The site on this Staphylococcaceae N-acetyltransferase poses a mixed chemical problem. It is built mostly from β-strands, where exposed valine, isoleucine and tyrosine side chains lie among acidic groups, so a binder has to cover nonpolar surface without stranding charges away from water.

Target sequence: MVEVKHSNHKFYVGESEDHVDAYMSYVPSGKQRIIIDHTEVGESLQGQGVGKQLVKAAVEYARENDLKILATCPFAKGVLEKTTEYHDVYQK

The starting binder is an antibody Fv: VH: QVQLVQSGAEVKKPGASVKVSCKAFGYTFTTYWMHWVRQAPGQGLEWVGWIFPKFGTIRYAQKFQGRVTMTRDTSISTAYMELSRLRSDDTAVYYCARPGSPYSPRILAYWGQGTMVTVSS VL: DIQMTQSPSSVSASVGDRVTIACQASQSLLKSLNWYQQRPGKAPQLLIYKASTLQSGVPSRFSGSGSGTDFTLTINSLQPEDFATYYCQQGYTQDLTFGGGTKLEIK

Computed backbone of the complex, before any changes:
């Protein structure tokens, strides 16, 4: 299990912002929406469900801040579409 | 085929504004990010900003914040970049550039031909 | 802001040579580093993305490597059409940054 951190419009896993092993980035779009635009999981973390943990962190952030989520990133889009629990914040 | 066709060269005086257009062909304009990159004569590439046409969401490089405006007209598949209060060091070729896919917004696979903007007194 | 440093700023080489160009970032990018070629008077063209993946249509004599902060572009068996300026570009942040460029000149 890995700790997901949040800074500078990124959810990430790693020692610090300067030494990340995986991340998911987003951009604000209006006052009540973010667009997840990229997900990258380093080779050392592949196959460990880190990408899904990054999506979960984004969903929790959106709930806490009254935001909707759009995704152009195919990984994030796929997870959001298939996880009906997240549809309170996912904007198709 | 994917093609980005930019407006023609411009000559401006200091203090004026310029608006460069980039018309997109061969793909769904609204689903791909559009970037603007400039290059002063003999110099390197400098990112100016991007727009996501579906919503008009923008991000500008800090250097241009307050002087640049990026817009689009989705009915004619055209992106625009306007730079105001021009100075001589704004003389550059301005490129529009599109990612290779909607899913990789920061990998610039397709470039317009460039628009030379010359700012001189 | 992420600083991107390319070295060397220029290099002279002959057809058939092997050339290596370096790009260093001020913080880790993972593999979010792209390379572009710009021939005189032309728009840049994407060569390599995600540090090591060749763009479609790019000759196999081009290769990229690296991760984190240190990246290289290698051209094996230099051809006349390879004399151009090469730029790295980070795609880790929403604010894209290019390196200063490396001009490859014929010796």

Binder residues carry the prefix HC (heavy chain) or LC (light chain), and residues without a prefix belong to the target. Numbering runs sequentially along each chain. All structures are computed, and every effect on binding is a model's judgment of the interface rather than a measurement. Each candidate is made from the template, the best design so far.

## Candidate 1: LC Q94N

In CDR-L3, LC Q94 hydrogen-bonds to the backbone of Y26 and rests against V27. With asparagine here, predicted binding is reduced. The model cannot place the variant confidently, so we can only infer that an amide one carbon shorter fails to reach the target backbone.

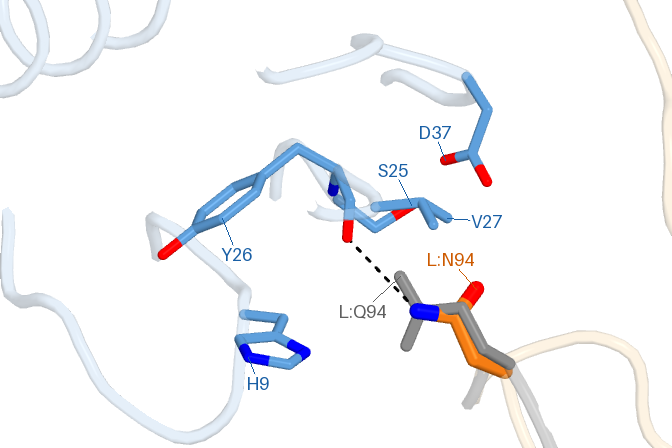
LC Q94N near Y26, V27 and D37, with the old side chain gray, the new one orange and target residues blue. These views use one predicted model apiece and draw its polar contacts as dashes; a bond that most other predictions lack is treated as absent in the text.

## Candidate 2: HC Y103G

This swap removes a CDR-H3 ring that lies against T72, C73 and P74. The modelled interface improves greatly, and the candidate becomes the template. The glycine backbone hydrogen-bonds to H38, while HC W33 trades V27 for D37 and T72. Losing the side chain probably lets the loop settle more comfortably against the target.

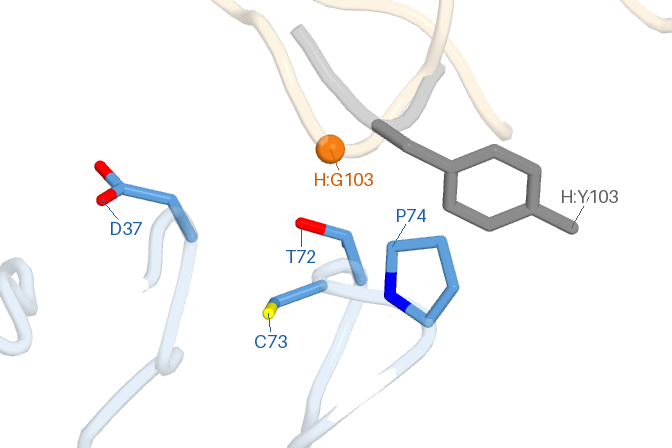
HC Y103G with D37, T72, C73 and P74.

## Candidate 3: HC F55M, HC R106K, LC L30H

HC F55 in CDR-H2 touches R33, I35 and L70. HC R106 in CDR-H3 hydrogen-bonds to S25 and forms a salt bridge with D37, and LC L30 in CDR-L1 covers V20, D21, Y23 and E40. Swapping all three gives a poorer predicted binder. Methionine loses I35, lysine keeps the salt bridge but loses S25, and histidine retains only V20. Any of these losses could be responsible.

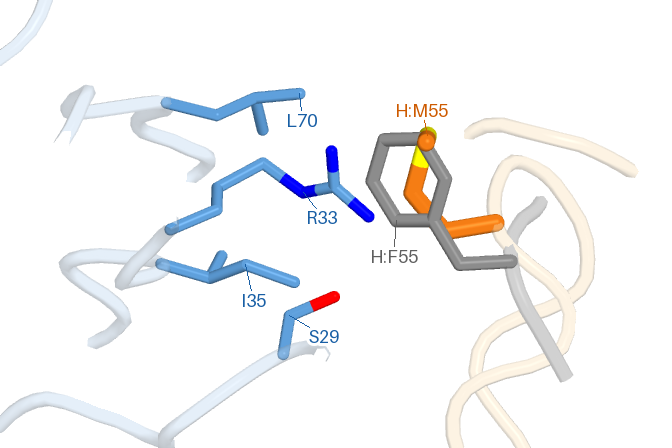
HC F55M with S29, R33, I35 and L70.

## Candidate 4: HC W33P, HC P105L, LC Y92N

HC W33 in CDR-H1 contacts I35, D37 and T72, and HC P105 in CDR-H3 leans on D37. LC Y92 in CDR-L3 touches K10 and Y23, with a backbone hydrogen bond to K10. Computed binding goes down sharply. Leucine still meets D37, but the new proline has no stable contact, asparagine only grazes its neighbours, and CDR-H3 loses backbone bonds to T72 and H38. Removing the broad tryptophan ring is a plausible cause, though no swap is isolated.

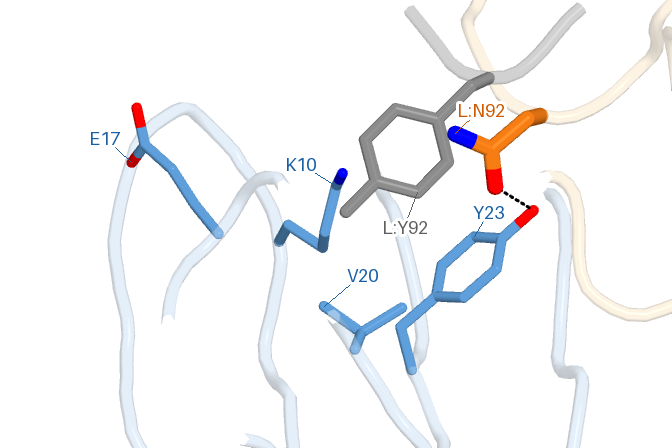
LC Y92N with K10, E17, V20 and Y23.

## Candidate 5: HC W33K, HC P102N, LC L30R

Positive charges replace HC W33, which sits on I35, D37 and T72, and LC L30, which sits on V20, D21, Y23 and E40. Asparagine replaces HC P102 in CDR-H3, whose backbone bonds to T72. Predicted affinity decreases steeply. No reliable placement emerges, so contacts cannot explain the result. Charged groups may be poor substitutes for nonpolar packing, even near acidic residues.

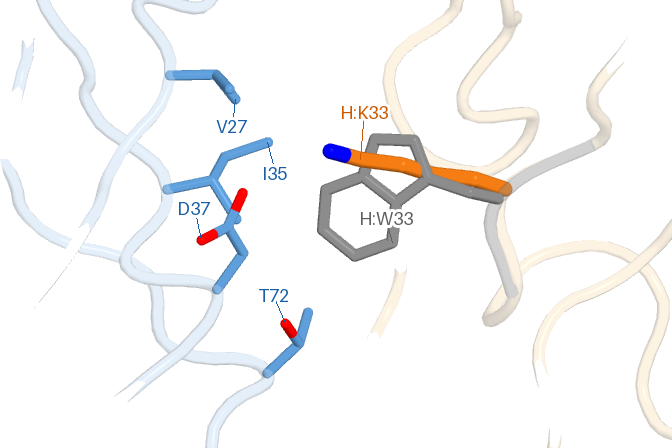
HC W33K, laid onto the earlier design's pose, with V27, I35, D37 and T72.

## Candidate 6: LC Y92D

Here the tyrosine touching K10 and Y23 is swapped alone, for aspartate. Predicted binding is essentially unchanged, and the template stays. Aspartate gives up K10 but hydrogen-bonds to Y23, suggesting that a polar contact can stand in for the ring's packing.

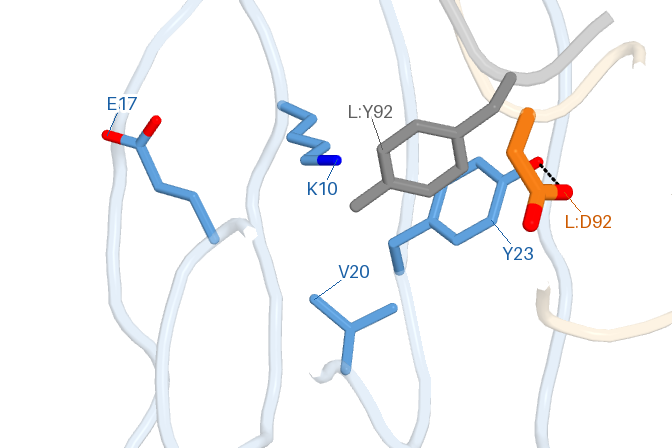
LC Y92D with K10, E17, V20 and Y23.

## Candidate 7: HC P105R

Arginine replaces the proline resting on D37. Computed binding holds about level, so the swap is not kept. Arginine forms a salt bridge with D37, while LC Q94 loses its hydrogen bond to that residue. Since HC R106 already pairs with D37, a second positive charge may merely exchange one polar interaction for another.

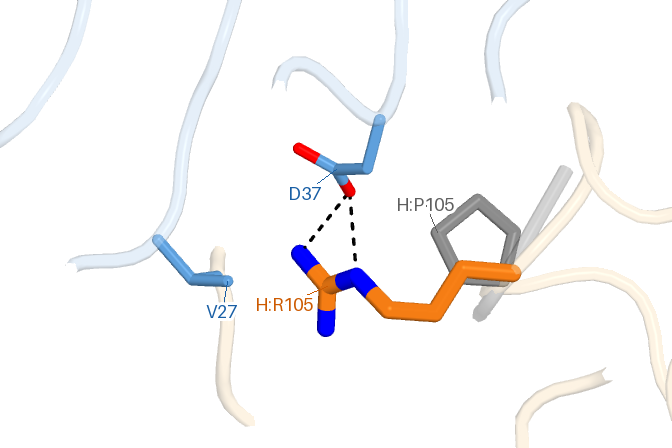
HC P105R with V27 and D37.

## Candidate 8: HC P105M

The same proline beside D37 now becomes methionine. This is a far better predicted binder, and it takes over as the template. Methionine still touches only D37, but HC R106 gains a hydrogen bond to Y23 and contact with H38, and HC W33 moves from D37 back to V27. Some hydrogen bonds elsewhere are lost. A flexible, uncharged side chain may help its neighbours settle; removing proline seems insufficient, since arginine does that too.

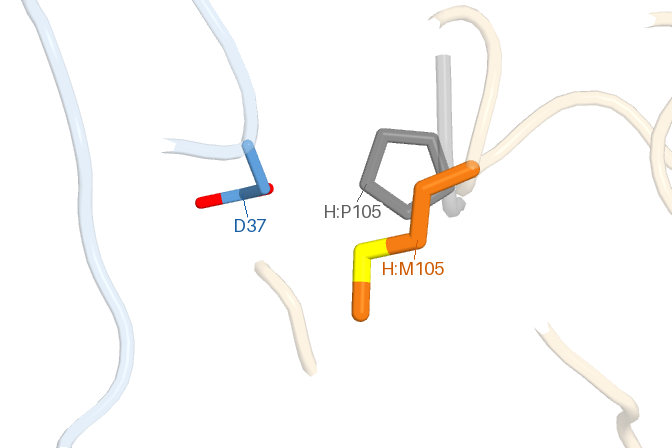
HC P105M with D37.

## Candidate 9: HC F55L, HC T57V, LC Y92H

In CDR-H2, HC F55 covers R33, I35 and L70, and HC T57 hydrogen-bonds to S29. LC Y92 now touches V20 and Y23 and hydrogen-bonds to Y23 and the E17 backbone. Predicted affinity increases, and all three swaps enter the template. Leucine keeps R33 and I35, valine meets S29 without a hydrogen bond, and histidine keeps its packing and backbone bond at Y23. LC Q27 gains contact with D18, but the contacts do not clearly explain the improvement.

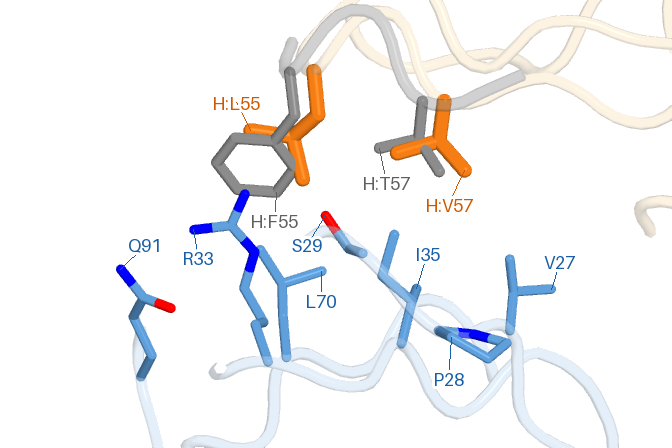
HC F55L and HC T57V with S29, R33, I35 and L70.

## Candidate 10: HC G103A

HC G103 only brushes D37, T72, C73 and P74, and alanine adds a methyl group there. The modelled interface deteriorates. Alanine touches P74, while HC W33 loses V27. The loop may need either the empty space or the backbone freedom that glycine provides.

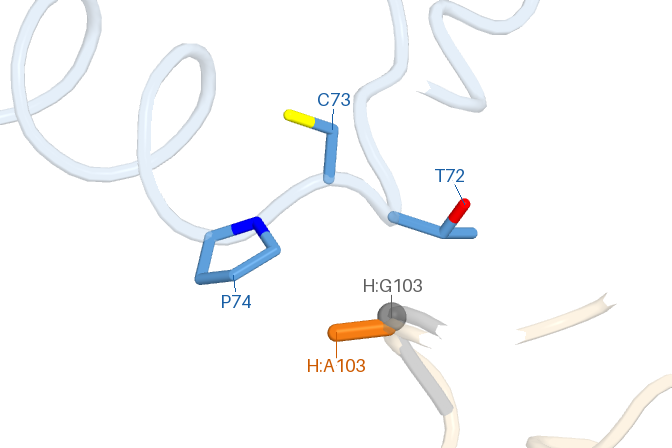
HC G103A with T72, C73 and P74.

## Candidate 11: HC G103R

The same lightly contacting glycine becomes a long, charged arginine. Predicted binding is greatly reduced. Again the new side chain meets P74 and HC W33 loses V27. Tyrosine, alanine and arginine all reach P74 and all fare worse than glycine, which suggests that filling this space disturbs the surrounding fit.

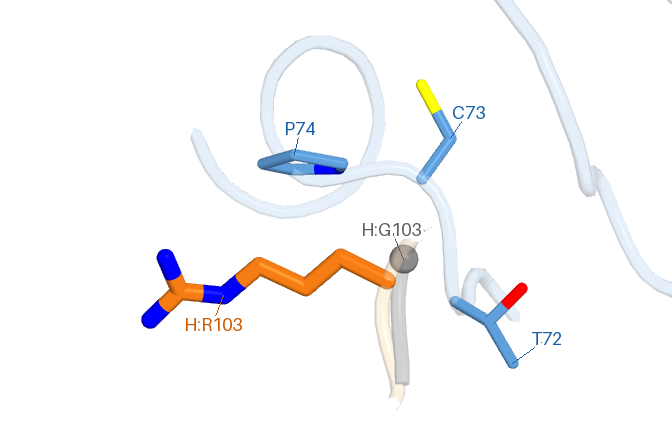
HC G103R with T72, C73 and P74.

## Candidate 12: LC K31H

LC K31 in CDR-L1 hydrogen-bonds to E40 through its backbone. With histidine, predicted affinity stays about the same, and the template keeps lysine. The backbone bond survives and the ring adds contact with E43. The position probably tolerates the swap because its main interaction needs no particular side chain.

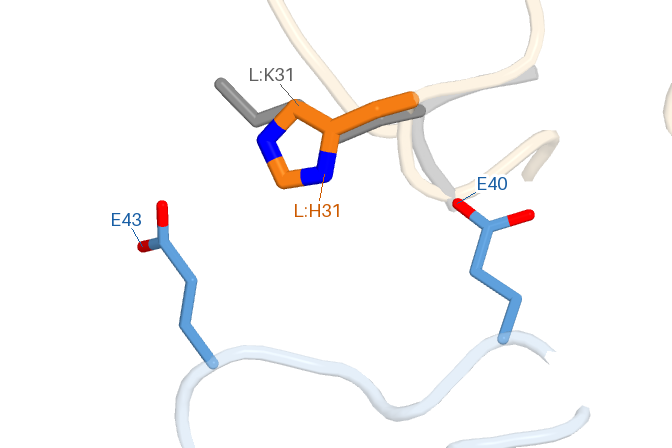
LC K31H with E40 and E43.

## Candidate 13: LC G91Y

A large ring replaces a CDR-L3 glycine that scarcely reaches Y23. Computed binding goes down. Tyrosine lies against H38, and HC R106 loses its hydrogen bond to Y23. The ring may crowd the arginine, costing more than the new contact returns.

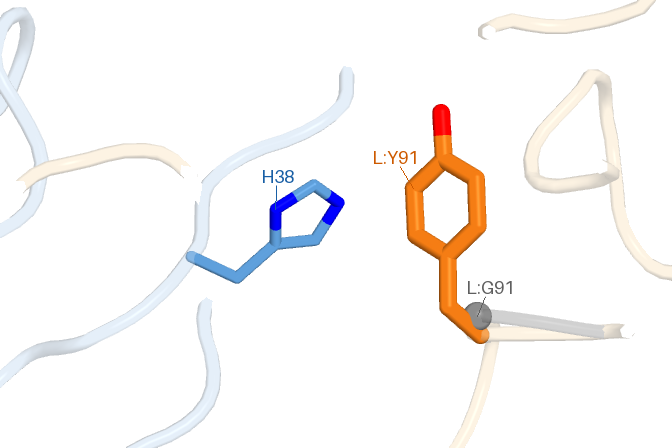
LC G91Y with H38.

## Candidate 14: LC L29K

LC L29 in CDR-L1 makes only glancing contact with E40. Lysine here yields a poorer predicted binder. It engages E40 no more closely, and HC W33 loses V27. Local contacts do not explain the outcome, although leucine may support the loop's shape from within.

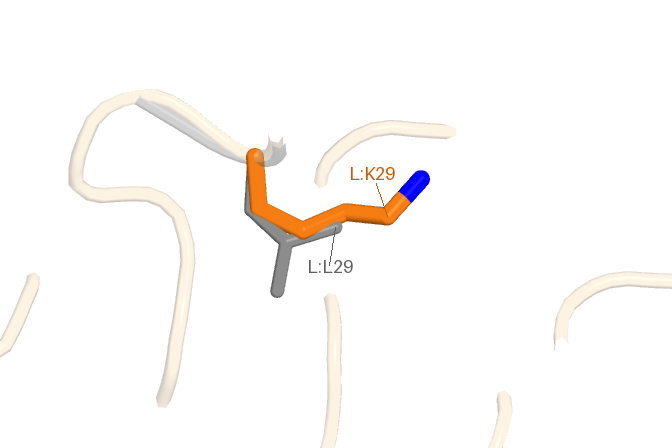
LC L29K, with no target residue close enough to be drawn.

## Candidate 15: HC L55F

This swap restores phenylalanine where leucine touches R33 and I35. Predicted binding is about unchanged, and leucine stays. The ring regains L70 to no evident benefit, so the gain in candidate 9 probably comes from HC T57V, LC Y92H or both.

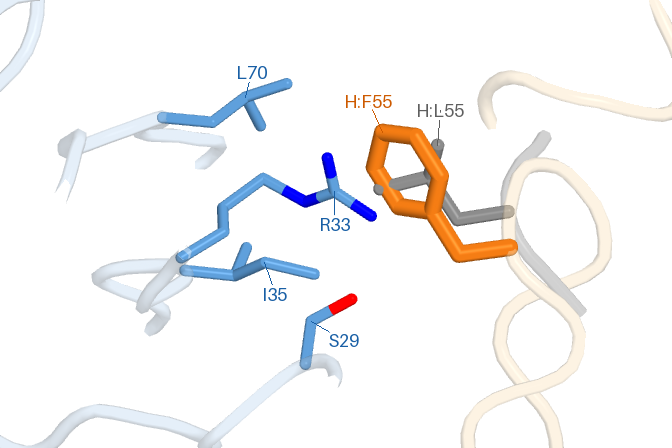
HC L55F with S29, R33, I35 and L70.

## What the target wants

The best design is candidate 9, a far better predicted binder than the start, with a confidently modelled interface. It carries HC F55L, HC T57V, HC Y103G, HC P105M and LC Y92H.

Final sequence: VH: QVQLVQSGAEVKKPGASVKVSCKAFGYTFTTYWMHWVRQAPGQGLEWVGWIFPKLGVIRYAQKFQGRVTMTRDTSISTAYMELSRLRSDDTAVYYCARPGSPGSMRILAYWGQGTMVTVSS VL: DIQMTQSPSSVSASVGDRVTIACQASQSLLKSLNWYQQRPGKAPQLLIYKASTLQSGVPSRFSGSGSGTDFTLTINSLQPEDFATYYCQQGHTQDLTFGGGTKLEIK

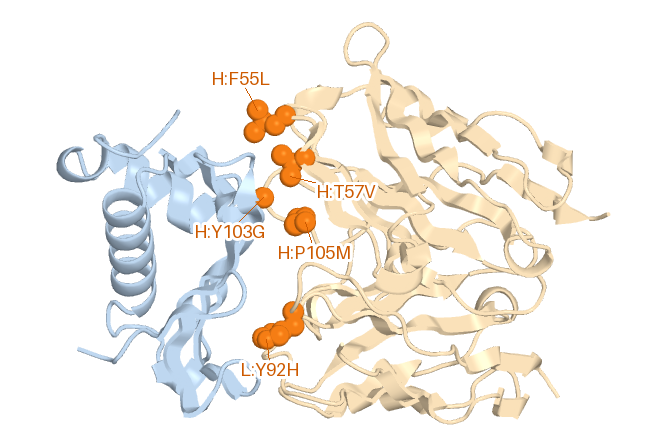
The whole final complex, with the target pale blue, the binder pale orange and side chains that differ from the start as orange spheres.

The predictions favor nonpolar cover on two patches. The aromatic HC W33, HC W50 and HC F52 together cover V27, I35 and T72, while LC L30 lies over V20 and Y23. The acidic residues get polar partners: HC R106 and the full-length amide of LC Q94 meet D37, and LC S32 and the backbone of LC K31 meet E40. Several of these roles rest on modelled contacts rather than isolated swaps.

The largest predicted gains come in CDR-H3, from glycine at HC 103 and flexible, uncharged methionine at HC 105. Valine at HC 57 and histidine at LC 92 are favored together, though their separate effects are unknown. There is latitude at HC 55, which accepts leucine or phenylalanine, and at LC 31, which accepts lysine or histidine.

The predictions argue against adding a side chain at HC 103, placing a bulky ring at LC 91, shortening LC Q94 or putting lysine at LC 29. Less directly, they also discourage giving up the nonpolar surfaces of HC W33 and LC L30.